The binder covers a face of an alphaproteobacterial antibiotic biosynthesis monooxygenase where a helical stretch lies beside a β-sheet. The surface offers alanines, larger hydrophobic side chains and a scattering of charges, and the binder, a nanobody, meets it mostly through CDR3.

Target sequence: MTLKIIVMIETKPGQRAACVEALKRLFDRLSVNPDSLNTKVLLGVDDTGVALVEEWNMTPDAFGRFMANDPAYATFEIEAGAMIAARHVLLSAGEPTWQHQG

Starting nanobody sequence: EVQLQASGGGFVQPGGSLRLSCAASGSLSDFKSVGWFRQAPGKEREFVSAIMSGDSTTSYYADSVKGRFTISRDNSKNTVYLQMNSLRAEDTATYYCAPFTLYSYSSNSDYWGQGTQVTVSS

In silico complex, binder last:
Amino acid sequence: MTLKIIVMIETKPGQRAACVEALKRLFDRLSVNPDSLNTKVLLGVDDTGVALVEEWNMTPDAFGRFMANDPAYATFEIEAGAMIAARHVLLSAGEPTWQHQG
Amino acid sequence: EVQLQASGGGFVQPGGSLRLSCAASGSLSDFKSVGWFRQAPGKEREFVSAIMSGDSTTSYYADSVKGRFTISRDNSKNTVYLQMNSLRAEDTATYYCAPFTLYSYSSNSDYWGQGTQVTVSS
Repeated sequence: MTLKIIVMIETKPGQRAACVEALKRLFDRLSVNPDSLNTKVLLGVDDTGVALVEEWNMTPDAFGRFMANDPAYATFEIEAGAMIAARHVLLSAGEPTWQHQG
Repeated sequence: EVQLQASGGGFVQPGGSLRLSCAASGSLSDFKSVGWFRQAPGKEREFVSAIMSGDSTTSYYADSVKGRFTISRDNSKNTVYLQMNSLRAEDTATYYCAPFTLYSYSSNSDYWGQGTQVTVSS
């Protein structure tokens, strides 16, 4: 089963570049896990937006246990948490309800 | 299934104290980190405190609570505690516990469990 995770991040003014570097360090570590299928870090068209689009070969429950046991996530929070003004997370497991192949 | 559950909220006067509990339904040893987060109506969820376990135990606090709040971990009771002293009106919020990760700041992260309401009446 493929778990999809979308994270929307708004950084504090002037802190996006440093936050992205911390995200790259985080996902460099996480990408050695064979269940990490695909991760993209996207810049918003504004000055503070960052989006993560992640795919994992895990159920939501398995991912919950994984993230609770991997210290890399806490390392990211210590490095970059103060750079972030807001974040929102969506987890999706299952087939798309609608899609178009153009 | 819920794996961490926050409890212990209530009503308290300014200057008062409360202790929140974050109970693991499995083993707390499965959690390398536990954080406390809070959200007031109309505001973004914010970090309060976190406790790490590993070779040594390390605790972290948001500047707004440093010196007033103490986080602790009791593995024998499968529980993380947040002792909140010198409470102020601005501490009024729903308090949540979850692993200390970037995924723990939104309502979708309530996958770990429901929050507990703390109200400091002025």

All structures and outcomes here come from a structure prediction model, not from measurement, and real binding may differ. Numbering is sequential along each chain, with no antibody scheme. Every edit is in the binder, and each variant is built on and compared with the running best, initially the starting design.

The first variant pairs Met52Arg in CDR2 with Phe100Trp in CDR3. Met52 touches the target's Ala74, and Phe100 lies against Ala74 and Glu77. The predicted effect is that binding gets much weaker. No reliable placement emerges for the nanobody. A charged arginine may suit the small nonpolar Ala74 poorly, but this pair alone cannot separate the edits.

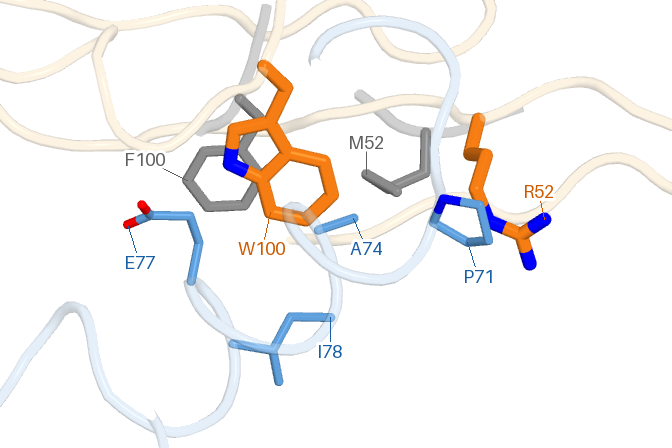
Phe100Trp and Met52Arg with the target's Pro71, Ala74, Glu77 and Ile78, with old side chains gray, new ones orange and target residues blue. Each close-up shows one of several predicted models, with close polar atoms joined by dashes; the description keeps to bonds found in a majority of the models.

Thr101Leu changes a CDR3 residue that rests against the target's Met67 and Tyr73. Grafting it onto the running best greatly loosens the predicted grip. The complex becomes too uncertain to read contacts from. Leucine is a natural partner for such side chains, so the trouble may be its extra bulk or the loss of threonine's hydroxyl.

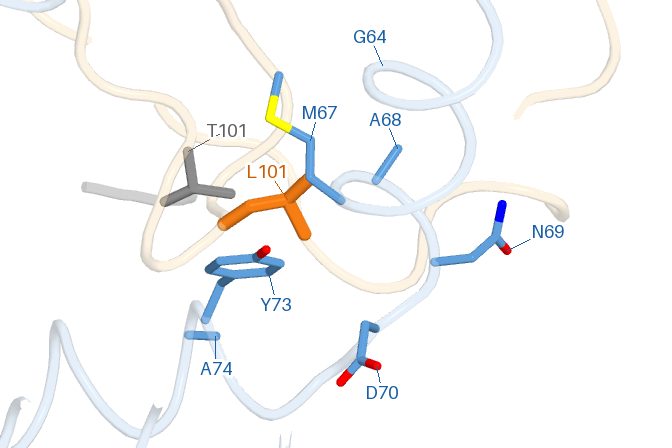
Thr101Leu, laid onto the earlier pose, near the target's Met67, Tyr73 and Ala74.

Asp30Ser in CDR1 comes with Leu102Val in CDR3. Asp30 has a backbone hydrogen bond with the target's Asn69, while Leu102 touches Tyr73 and Phe76 and has a backbone hydrogen bond with Glu77. Predicted affinity class: severely compromised. There is no dependable pose. The shorter valine may fall short of the aromatic rings, though Asp30Ser could also contribute.

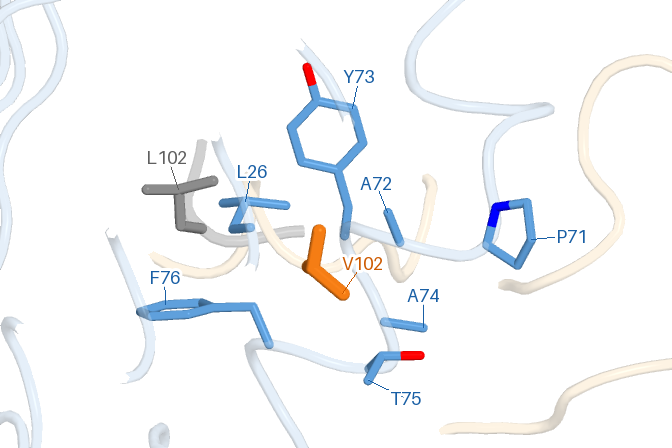
Leu102Val, laid onto the earlier pose, near the target's Leu26, Tyr73 and Phe76.

Phe31Leu replaces the CDR1 ring that covers the target's Ala68. The variant is predicted to be strongly affinity-lowering, and its placement is unresolved. Since leucine stays hydrophobic, the ring's size or flatness probably matters, either against Ala68 or in shaping CDR1.

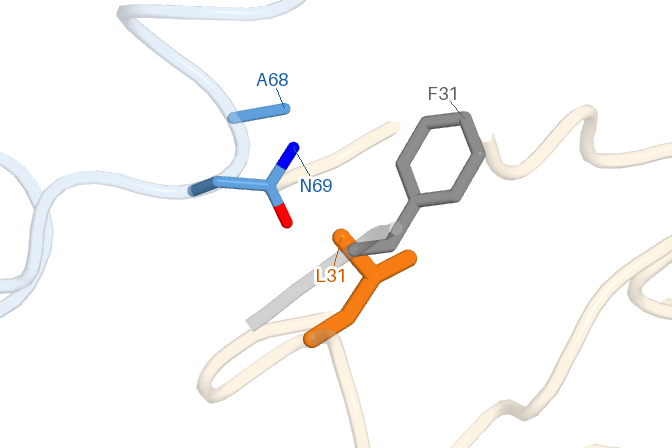
Phe31Leu beside the target's Ala68 and Asn69.

Thr101Phe puts a ring at the position touching the target's Met67 and Tyr73. In the model, this edit sharply weakens binding and leaves no trustworthy complex. Leucine and phenylalanine both exceed threonine in size and lack its hydroxyl, suggesting a tight site where a small polar residue fits better.

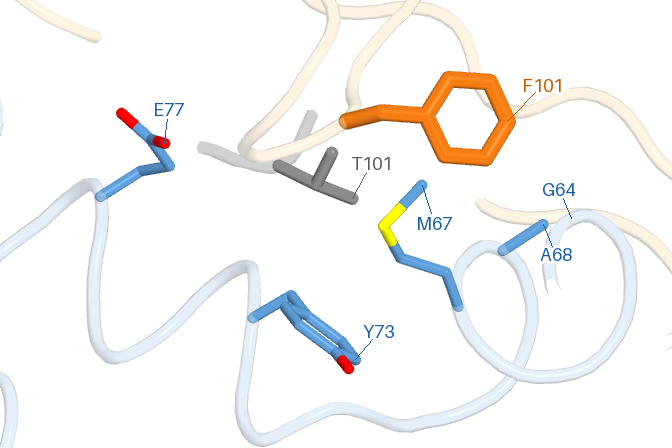
Thr101Phe near the target's Met67, Ala68 and Tyr73.

Phe100Leu makes the side chain against the target's Ala74 and Glu77 aliphatic. The expected effect is much weaker binding, with no convincing docking. Leucine presumably covers less of this helix surface than a flat ring does.

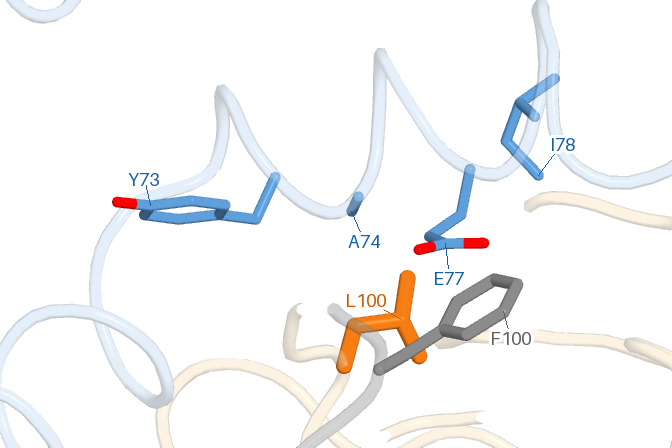
Phe100Leu near the target's Tyr73, Ala74, Glu77 and Ile78.

Phe100Trp, now alone, enlarges that ring over the target's Ala74 and Glu77. Grafting it in improves the predicted grip, and this variant becomes the running best. Trp100 keeps both contacts, reaches Ile78 and gains a hydrogen bond between its backbone and that of Ala74. The broader indole seems to cover the helix more fully and seat the loop better. This also points to Met52Arg as the liability in the first variant.

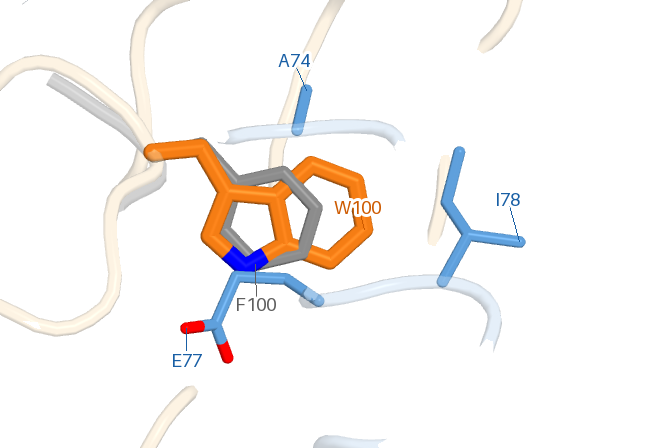
Phe100Trp against the target's Ala74, Glu77 and Ile78.

Tyr103Leu and Tyr111Glu both fall in CDR3. Tyr103 reaches among the target's Ile5, Val7, Phe63, Met67, Tyr73 and Val89, and both touches and hydrogen-bonds to Glu54. In the running best, Tyr111 contacts Pro60 and Leu91. Computed affinity class: heavily compromised. The model cannot settle on a complex. Leucine cannot supply the bond to Glu54, and glutamate brings charge to a nonpolar patch, so either edit could be responsible.

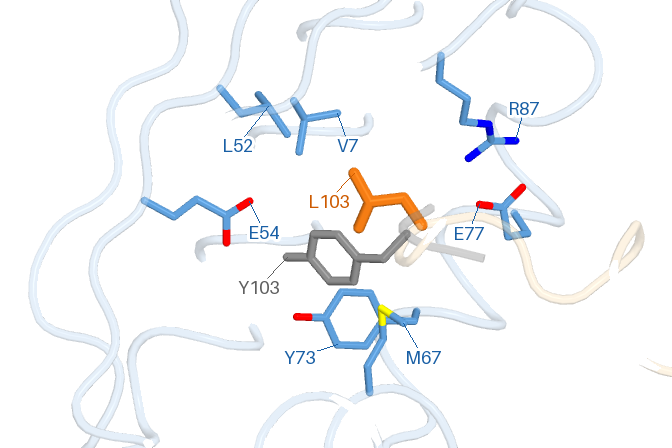
Tyr103Leu among the target's Val7, Glu54, Met67 and Tyr73.

Tyr105Arg and Tyr111Phe alter the CDR3 tyrosines lying against the target's Arg87 and its Pro60 and Leu91, respectively. The variant is modelled as strongly affinity-lowering. The nanobody shifts, with Phe111 meeting Phe63, Met67 and Leu91, and Arg105 still against Arg87. Repulsion between the arginines is a plausible cause, although neither edit is isolated.

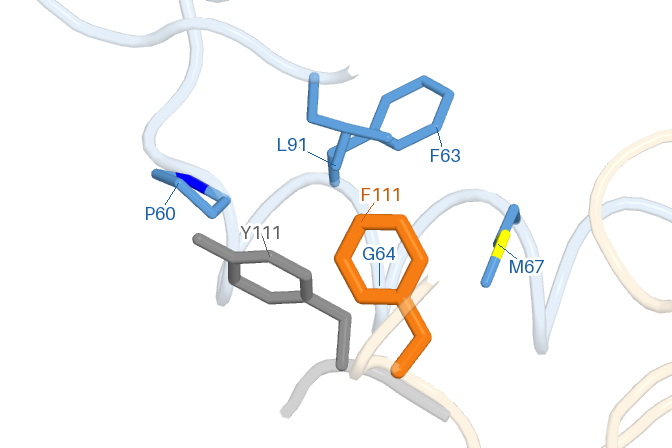
Tyr111Phe near the target's Pro60, Phe63, Met67 and Leu91.

Met52Tyr swaps the flexible side chain touching the target's Ala74 for a ring. This edit greatly weakens predicted binding, and the pose is uncertain. Arginine and tyrosine are both larger than methionine and polar at the tip, so this spot may favor a slim nonpolar residue.

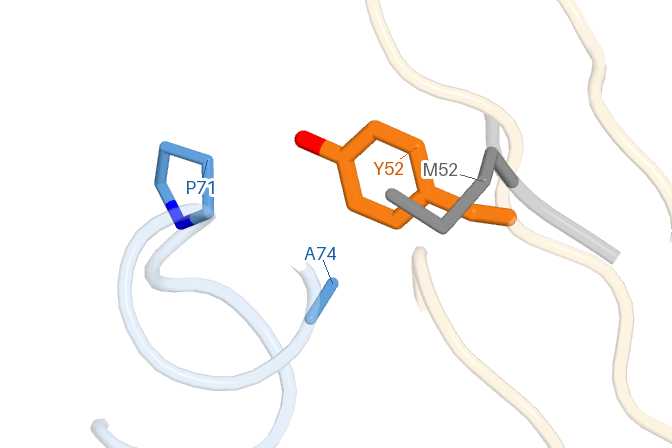
Met52Tyr beside the target's Pro71 and Ala74.

Phe31Ile, at the contact with the target's Ala68, is combined with Tyr105Arg, at the contact with Arg87. The predicted effect is far weaker binding, without a credible arrangement of the chains. Both earlier concerns could apply: a ring lost from CDR1 and like charges brought together.

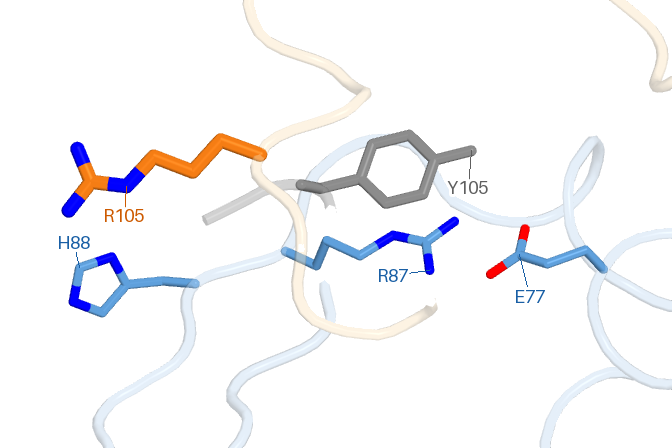
Tyr105Arg near the target's Glu77, Arg87 and His88.

Phe31Ile is next paired with Tyr105Trp, again changing the residues on the target's Ala68 and Arg87. Adding these to the running best loosens its modelled grip considerably. No pose is reliable. Tryptophan avoids the charge repulsion, so suspicion falls on the shared Phe31Ile, in line with Phe31Leu, but the indole might also fit poorly.

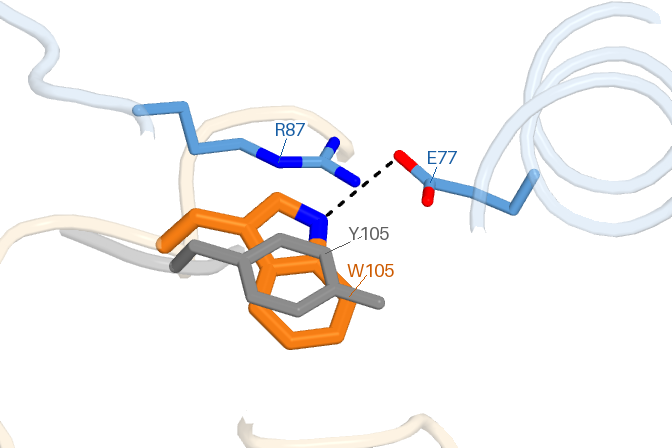
Tyr105Trp near the target's Glu77 and Arg87.

Ser33Arg lengthens a CDR1 residue that only grazes the target's Ala68 and Ala74, while Tyr111Trp enlarges the ring on Pro60 and Leu91. Expected affinity class: badly compromised. Arg33 reaches Pro71 and Ala74. Trp111 adds contacts with Phe63, Gly64 and Met67 and hydrogen-bonds to the backbone of Pro60. However, the binder's Lys32 loses its backbone bond to Ala68 and its contact with Asn69, and Met52 leaves Ala74. The added bulk may push CDR1 and CDR2 out of place, outweighing the local gains.

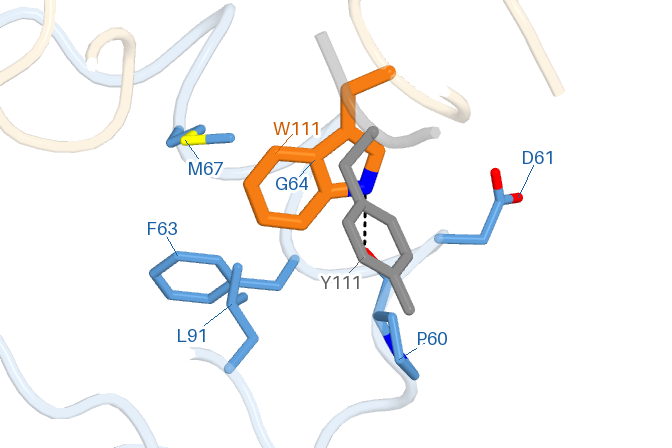
Tyr111Trp near the target's Pro60, Phe63, Gly64, Met67 and Leu91.

Trp100Arg and Tyr103Leu replace the indole over the target's Ala74, Glu77 and Ile78 and the tyrosine bonded to Glu54. The variant is computed to be strongly affinity-lowering, with no settled position on the target. Arginine could in principle pair with Glu77, but any such benefit apparently cannot offset the loss of these rings.

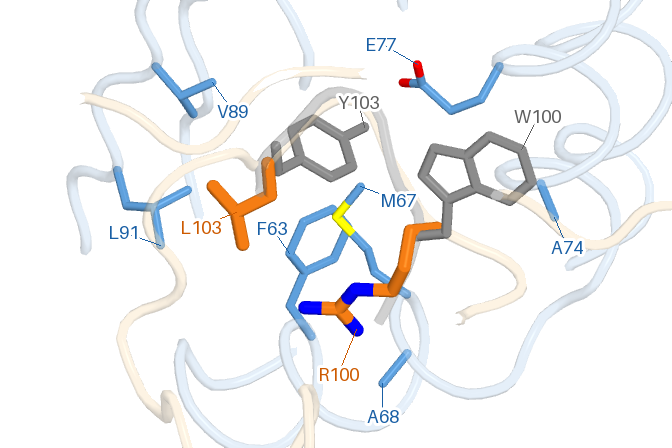
Tyr103Leu and Trp100Arg near the target's Phe63, Met67, Ala74 and Glu77.

Tyr103Ile alone changes the residue that fills the target's hydrophobic pocket and bonds to Glu54. This edit is predicted to weaken binding greatly, and the docking is unresolved. Like leucine, isoleucine is shorter than tyrosine and has no hydroxyl. It probably underfills the pocket and leaves Glu54 without its partner.

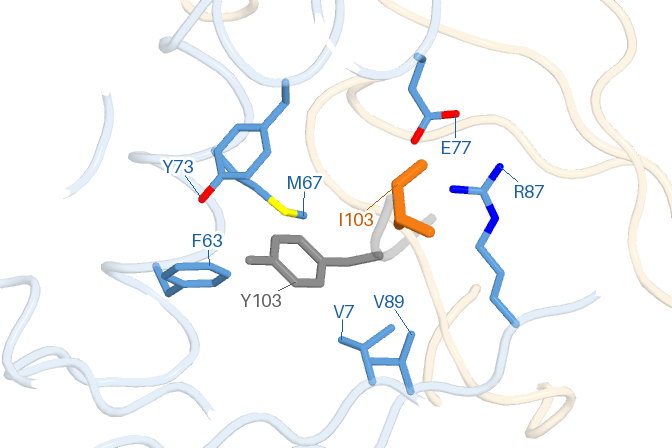
Tyr103Ile, laid onto the earlier pose, near the target's Val7, Phe63, Met67, Tyr73 and Val89.

Tyr111Met removes the ring touching the target's Pro60 and Leu91. The expected effect is that binding gets neither appreciably stronger nor weaker, and the running best stays. Met111 contacts Met67 instead, perhaps trading one hydrophobic contact for a comparable one. Tyrosine seems dispensable here, which suggests that the earlier paired losses owe more to the companion edits or to the particular replacements.

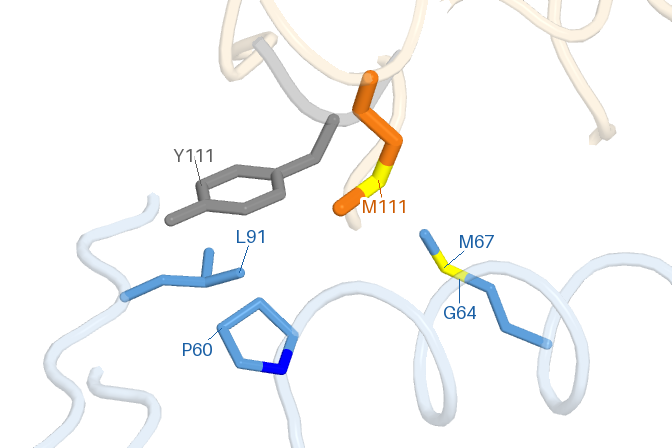
Tyr111Met near the target's Pro60, Met67 and Leu91.

Phe31Asp and Tyr105His change the rings lying on the target's Ala68 and Arg87. Grafting them in markedly loosens the predicted grip and yields no dependable complex. Aspartate is a poor chemical match for alanine's methyl group, and histidine offers Arg87 a smaller ring, but their shares cannot be separated.

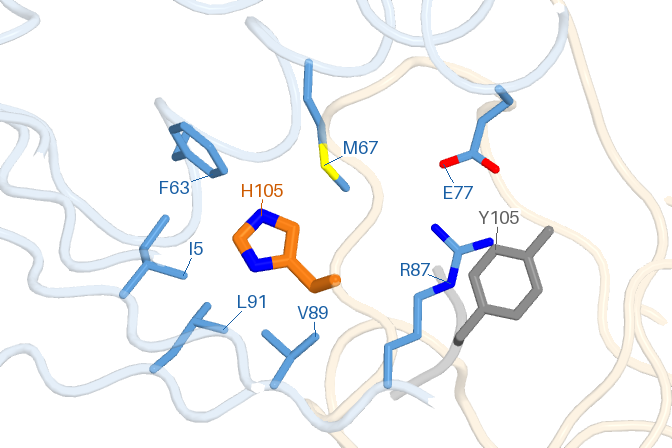
Tyr105His, laid onto the earlier pose, near the target's Glu77, Arg87 and Val89.

Ser106Asn and Ser109Tyr enlarge two CDR3 serines. Ser106 touches the target's Val89, and Ser109 has no lasting contact. Predicted affinity class: greatly improved, making this the running best. Asn106 lies against His88 and forms a backbone-to-backbone hydrogen bond with Val89. Tyr109 covers Pro60 and Leu91 and hydrogen-bonds to Asp61. The binder's unedited Asn108 now bonds to the backbones of Val89 and Leu91 and touches Leu90, while its Glu1 no longer sits near the like-charged Asp61. The loop appears to pair with the target's strand, with the new ring securing it, though neither edit can be credited alone.

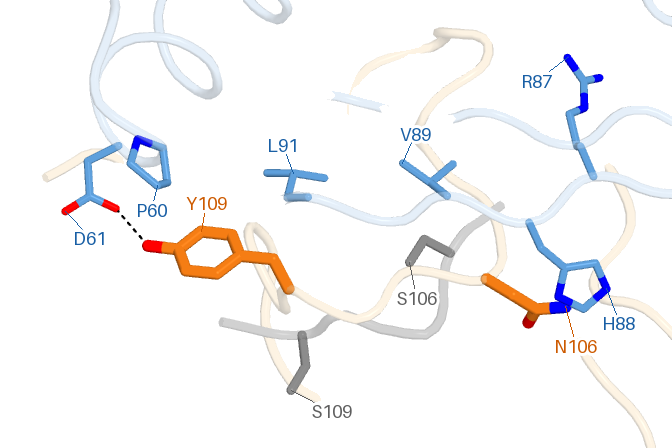
Ser106Asn and Ser109Tyr near the target's Pro60, Asp61, His88, Val89 and Leu91.

The best design overall carries Phe100Trp, Ser106Asn and Ser109Tyr. Its interface is modelled with confidence, and it is predicted to bind far better than the start.

Final nanobody sequence: EVQLQASGGGFVQPGGSLRLSCAASGSLSDFKSVGWFRQAPGKEREFVSAIMSGDSTTSYYADSVKGRFTISRDNSKNTVYLQMNSLRAEDTATYYCAPWTLYSYNSNYDYWGQGTQVTVSS

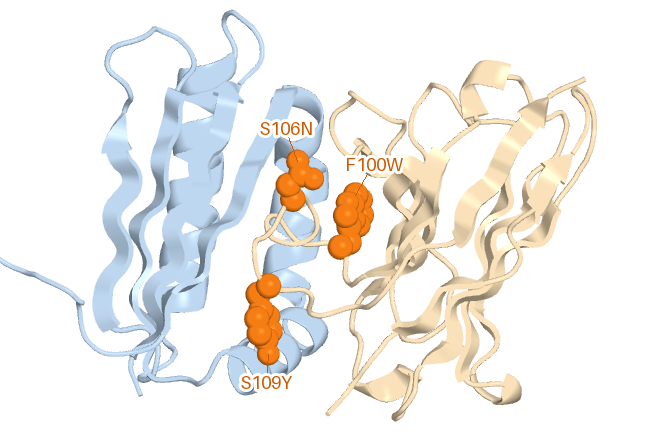
The whole final complex, with the target pale blue, the binder pale orange and side chains that differ from the start as orange spheres.

The predictions favor a binder whose CDR3 engages both the target's helices and its sheet. Position 103 wants tyrosine, with a ring for the hydrophobic pocket and a hydroxyl for the target's Glu54. Position 100 wants a broad aromatic over Ala74, Glu77 and Ile78, with tryptophan ahead of phenylalanine. Beside it, a small threonine at 101 is favored, and Leu102 and Tyr105 are worth keeping, although both were changed only in pairs. Asn106 and Tyr109 together favor backbone pairing along the target's Val89 to Leu91 and coverage of Pro60 and Asp61. Outside CDR3, the model prefers Phe31 on Ala68 and Met52 on Ala74, while position 111 tolerates methionine.

The predictions argue against aliphatic replacements for the rings at 31, 100 and 103, against extra bulk at 52 and 101 and, less certainly, against positive charge facing the target's Arg87. They also discourage adding contacts where the price is the hold of CDR1 and CDR2 on the helical surface.